A phenylalanine on a strand of the target, orotidine 5'-phosphate decarboxylase, lay against side chains from both strands of a 66-residue minibinder. These strands paired with the target's backbone, while two binder helices covered a neighboring hydrophobic surface. All structures and outcomes here came from computational prediction, and none was measured in an experiment.

Target sequence: MNAMGKKVFLDLKFHDIPNTVSRSAHAAAELGVFMFNVHTMGGLEMMKQAAQELAKASLKKNIKRPKLLGVTVLTSIDQDILRDEIGIQHRMATQVKHLVKLALDAGLDGVVASPQDIEMIRSRCGSGFLIVTPGIRPSWAPPDDQKRTMTPKQAIARGADYLVIGRSVTAQPSPIKALELILKEIEKAG

Starting binder: MEKLKALLTEESNKIIIRPVIDKKGEKRLEIVHYMALLPEVKRAFKEGPEKHKEIFKILREFINSN

Structure prediction before any mutation:
């Protein structure tokens, strides 16, 4: 019986007081999403209550628990904004590392992470902690502009679990063919 | 509501993949669909499905579609 629905990533980045995020997590679980995210800046208790609510709701309803991911620092926030506007006196890499640890300690299933953070997260959080990485372009896709990207093969080799790929695939005449090429590229030796 | 339906169809500009080995030992891609971010959808989750029945109906239909 092939009655399974779509696996969906609900990218809403919940960020509120703990009880509100817990209720949002409950609604996401009942909806049957595959994974969703919260801001790690919401703190340990907010993330912990969300993780606990997902476990409770999934057990009570006998459903597969959604994966809960943390968002660390939005890419729109550079070092100057972090320091001067938000008021955090850590270097960006230090802040990201701290928030990843907080997510792990809270019982989240993983994080959304830029390609540059994959190896640090994998080394600190172990093989079971999910790494979902945007900024991925296939090696065969034409350059879009001067933005630096990582190939699917590179990201997987460094330890990413899920790759977020945009228009380099979705805008192709046959996105299915594009995905087949990506799988072939990941399998290539060397 | 009409904005949500349109954005769900247009905001599939991203796809999420993971290389996996299936039950037969063959390599394939696990596909996860990206759902567009709208402020009213986030608010609906905070306030609950009883206050936002139409939004949750649309989301559920999307998830349950094959």
């Amino acid at each position: 019986m092939n009655a399974m629905g779509k696996k969906v990533f609900l990218d809403l980045k919940f960020h509120d007081i703990p009880n509100t995020v817990s209720r949002s997590a409950h609604a996401a679980a009942e909806l049957g999403v595959f994974m969703f995210n919260v801001h790690t800046m919401g703190g340990l208790e907010m993330m912990k209550q969300a993780a606990q609510e997902l476990a409770k709701a999934s057990l009570k309803k006998n459903i597969k628990r959604p994966k809960l991911l943390g968002v660390t620092v939005l890419t729109s926030i550079d070092q100057d904004i972090l320091r001067d506007e938000i008021g955090i006196q850590h270097r960006m890499a230090t802040q990201v590392k701290h928030l990843v640890k907080l997510a792990l300690d809270a019982g989240l299933d993983g994080v959304v992470a830029s390609p540059q953070d994959i190896e640090m997260i994998r080394s600190r959080c172990g093989s079971g902690f999910l790494i979902v990485t945007p900024g991925i372009r296939p090696s065969w896709a034409p350059p879009d502009d001067q933005k630096r990207t990582m190939t699917p093969k590179q990201a997987i080799a460094r330890g990413a679990d899920y790759l977020v790929i945009g228009r380099s695939v979705t805008a192709q005449p046959s996105p299915i063919k594009a995905l087949e090429l990506i799988l072939k590229e990941i399998e290539k030796a060397g | 509501m009409e904005k949500l339906k349109a954005l769900l169809t247009e905001e599939s500009n991203k796809i999420i993949i993971r290389p996996v080995i299936d039950k037969k030992g063959e390599k394939r891609l696990e596909i996860v669909h990206y759902m567009a971010l709208l402020p009213e959808v986030k608010r609906a989750f905070k306030e609950g499905p009883e206050k936002h029945k139409e939004i949750f109906k649309i989301l559920r239909e999307f998830i349950n579609s094959n």

## Variant 1: position 33

Swapping H to Y at position 33 of the binder left predicted binding about the same, and the starting design remained the running best. Both residues, on the second strand, touched target K6 and hydrogen-bonded to K7 and F9 through the backbone, which requires no particular ring.

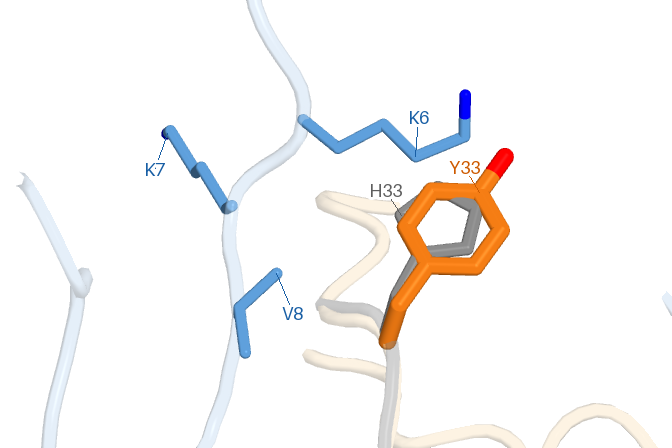
H (gray) to Y (orange) at position 33, with target K6, K7 and V8 in blue. Dashes in these pictures mark polar contacts in a single prediction; the discussion ignores those that don't recur across predictions.

## Variant 2: position 16

I to V at position 16 made little difference to the calculation and was not kept. The shorter first-strand side chain lost target M35 but still reached F9, Y162 and V164, apparently enough of this hydrophobic patch.

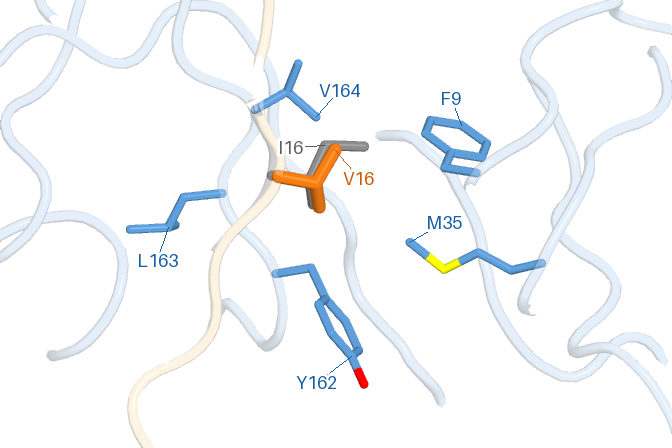
I to V at position 16, with target F9, M35, Y162 and V164.

## Variant 3: position 28

With R to V at position 28, the binder was about as likely to bind, by the model, and the running best stood. Either residue on the second strand only grazed target L183, so removing the charge probably mattered little to the interface.

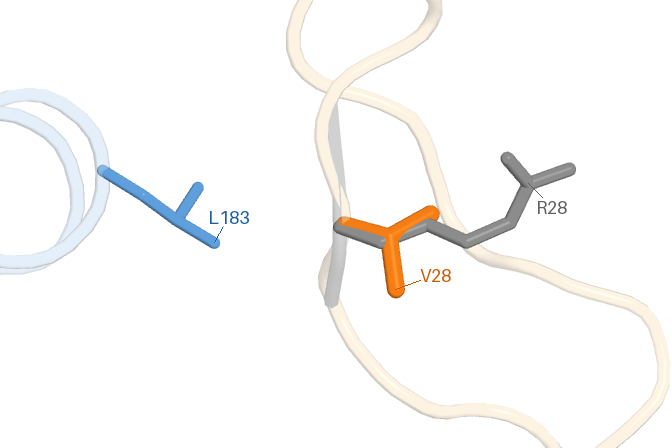
R to V at position 28, beside target L183.

## Variant 4: position 64

The modelled interaction held steady after N to S at position 64, and the swap was set aside. At this end of the third helix, both polar side chains made only marginal contact with target G5.

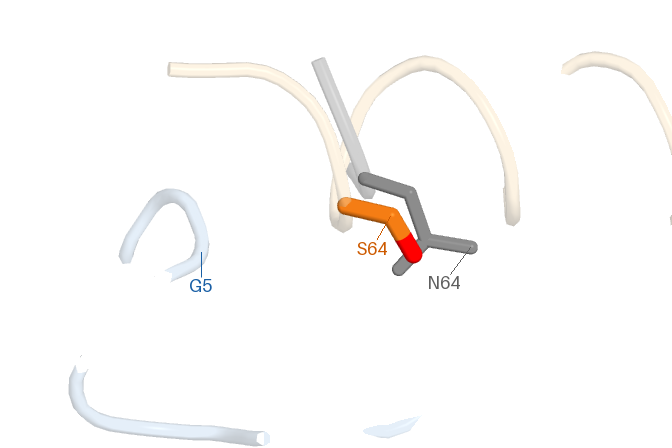
N to S at position 64, beside target G5.

## Variant 5: position 29

L to E at position 29 was predicted to weaken binding greatly and was rejected. From the second strand, leucine had rested against L179 and L183 of a target helix, whereas glutamate reached only L183. Binder residues 13 to 15 also lost contacts with target V164 and T170. Placing a charge against nonpolar side chains was the likely cost.

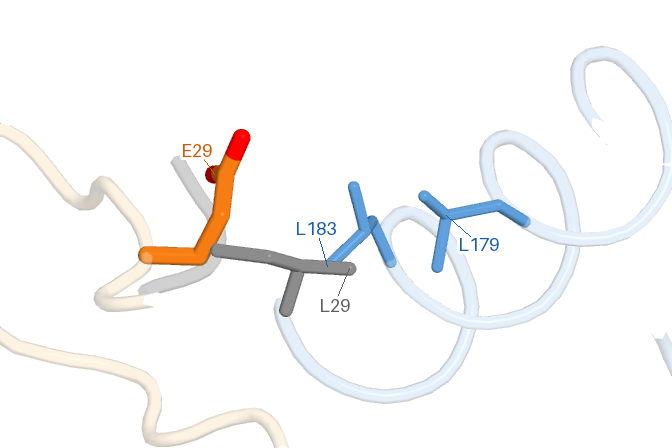
L to E at position 29, with target L179 and L183.

## Variant 6: position 35

M to L at position 35 was favored by the calculation and entered the running best. The binder's second-strand methionine had contacted target V8 and L10 and made a backbone hydrogen bond with F9. Leucine gave up V8, retained the others and added a backbone bond with D11. Its less flexible side chain may have helped extend the strand pairing.

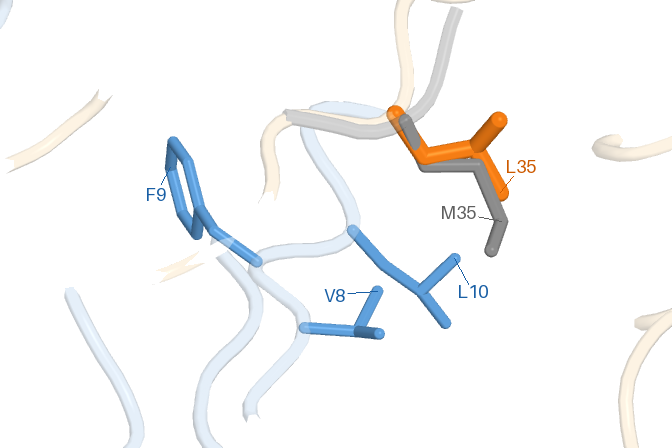
M to L at position 35, with target V8, F9 and L10.

## Variant 7: position 59

After L to K at position 59, the modelled interaction became much weaker, so leucine stayed. Both residues reached target L31 from the third helix, and the contacts alone did not explain the loss. Lysine plausibly paid a penalty for bringing its charge into hydrophobic surroundings.

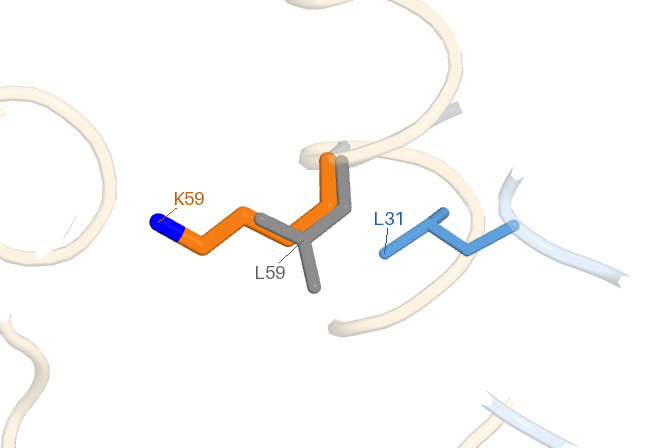
L to K at position 59, beside target L31.

## Variant 8: position 56

F to M at position 56 made the binder less likely to bind, by the model, and was dropped. This third-helix residue switched from target A27 to L31, while binder P49 picked up A27 and binder K46 lost target T20. A rigid ring may have seated the helices better than a flexible chain.

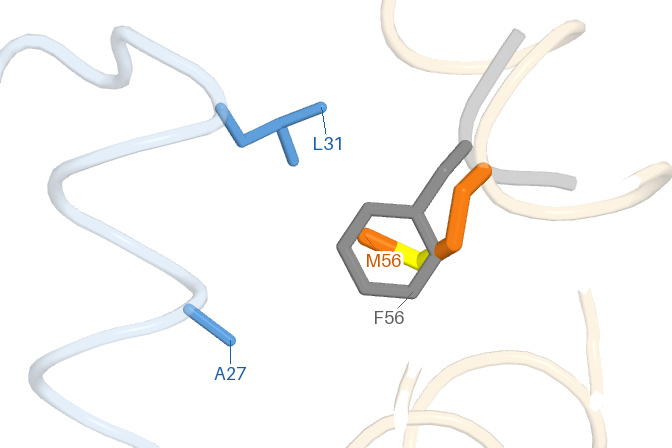
F to M at position 56, with target A27 and L31.

## Variant 9: position 27

K to L at position 27 was predicted to strengthen binding and joined L35 in the running best. On the second strand, lysine had lain against target E187 without forming a salt bridge. Leucine kept that contact and added L183, suggesting that nonpolar coverage of this target helix was worth more than a positive charge. Elsewhere, binder L37 replaced L35 against target L10.

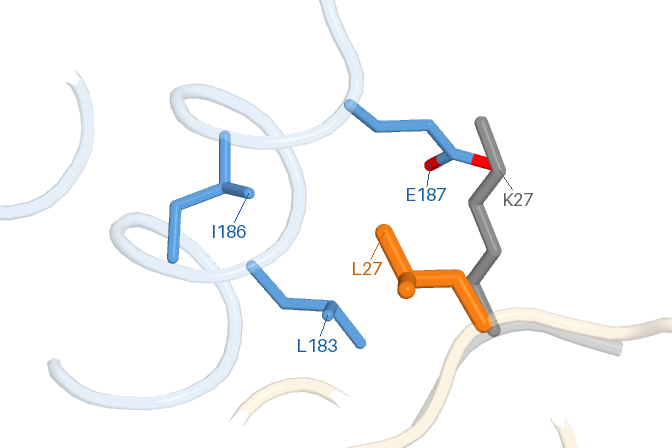
K to L at position 27, with target L183, I186 and E187.

## Variant 10: position 34

The calculation strongly disfavored Y to M at position 34, and the swap was discarded. The second-strand tyrosine had covered target F9, D11 and V164 and hydrogen-bonded to D11. Methionine merely touched D11. Losing both the ring's packing and the polar bond probably outweighed the contacts gained elsewhere.

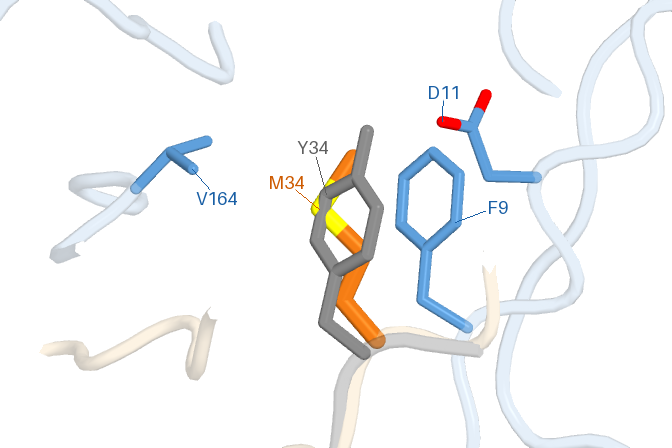
Y to M at position 34, with target F9, D11 and V164.

## Variant 11: position 17

Predicted binding was essentially unchanged by I to V at position 17, and isoleucine was retained. Valine lost target I165 but preserved the first strand's packing and backbone bond with L163, which seemed sufficient.

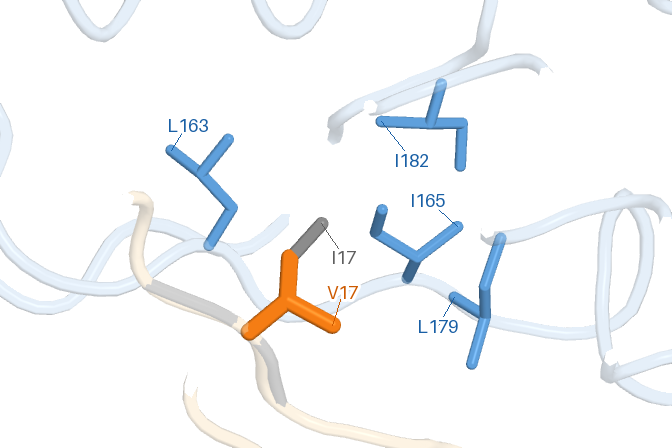
I to V at position 17, with target L163, I165, L179 and I182.

## Variant 12: position 19

With P to I at position 19, the binder was far less likely to bind, by the model, so proline stayed. Both first-strand residues met target I156 and I186, leaving no clear local explanation. Farther away, binder Y34 lost target V164, and binder I63 lost target G32 and V33. Proline's constrained backbone may have helped position the wider interface.

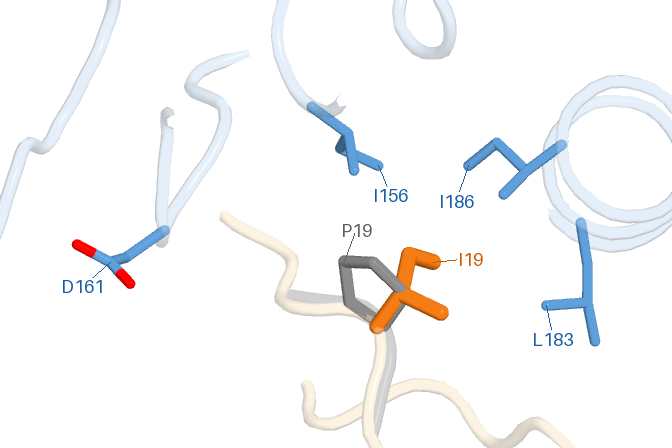
P to I at position 19, with target I156, D161, L183 and I186.

## Variant 13: position 49

P to M at position 49 was neither favored nor disfavored by the calculation and was not adopted. This loop proline had no consistent target partner, while methionine reached target A27, E30 and L31. Binder K42, however, lost its hydrogen bond to target L12 and its contact with F14, possibly cancelling the gain.

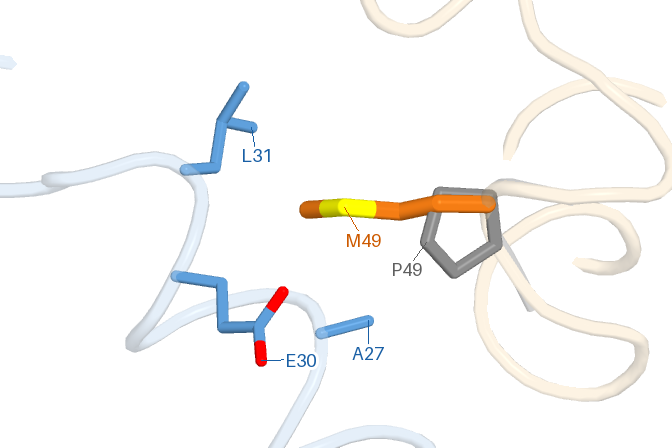
P to M at position 49, with target A27, E30 and L31.

## Variant 14: position 34

The modelled interaction got weaker with Y to F at position 34, and tyrosine remained. Phenylalanine still covered target F9, D11 and V164 but lacked the hydroxyl that bonded to D11. The loss was smaller than with methionine, suggesting that ring and hydroxyl each contributed, although contacts elsewhere shifted in both variants.

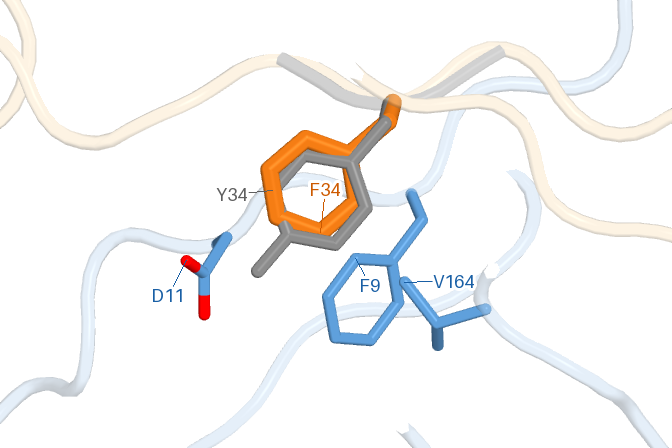
Y to F at position 34, with target F9, D11 and V164.

## Variant 15: position 33

H to Y at position 33, now made alongside L27 and L35, was predicted to weaken binding and was not kept. Its contacts with target K6, K7 and F9 were again unchanged. Among mixed changes elsewhere, binder Y34 lost target V164 and binder L35 lost target V8. Since the same swap had been neutral in the starting design, its effect apparently depended on the rest of the binder.

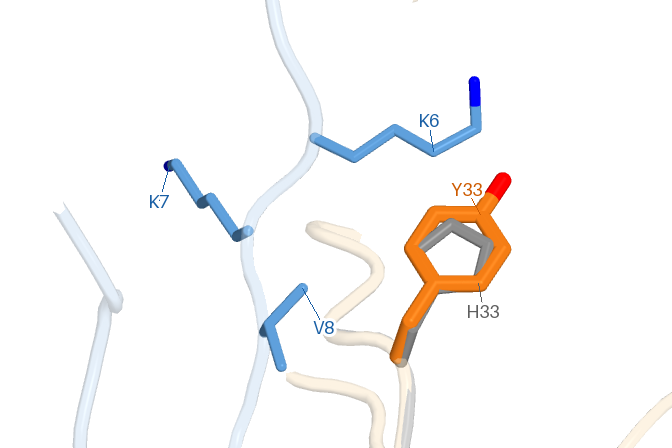
H to Y at position 33, with target K6, K7 and V8.

## The resulting design

The best design overall carried two swaps, M to L at position 35 and K to L at position 27. By the model, it was far more likely to bind than the starting design, and its interface was predicted with confidence.

Final binder: MEKLKALLTEESNKIIIRPVIDKKGELRLEIVHYLALLPEVKRAFKEGPEKHKEIFKILREFINSN

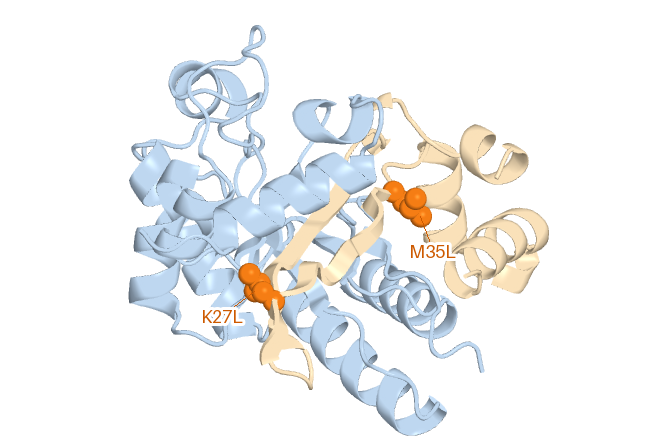
The final complex, with the target in pale blue, the binder in pale orange and the side chains that differ from the start as orange spheres.

The predictions favored a binder that paired its backbone with two stretches of the target: positions 15 and 17 with I165 and L163, and positions 33 and 35 with K7, F9 and D11. Leucine was preferred to methionine at 35. At 34, the calculation favored tyrosine, with a ring for target F9 and V164 and a hydroxyl for D11. Leucines at 27 and 29 suited the target helix bearing L179 and L183, while phenylalanine at 56 and leucine at 59 suited target A27 and L31. Binder V32 and F45 also made broad hydrophobic contacts, but neither was varied.

The swaps to avoid, by these predictions, were above all glutamate at 29, lysine at 59, methionine at 34 and isoleucine in place of proline at 19. Phenylalanine at 34, methionine at 56 and, in the improved binder, tyrosine at 33 carried smaller costs. Valine was tolerated at 16 or 17, and swaps at the peripheral positions 28, 49 and 64 brought no predicted gain. Overall, the calculation favored well-fitted nonpolar side chains around the paired strands, with a hydrogen-bond partner for target D11 and charges kept off the target's leucine patches.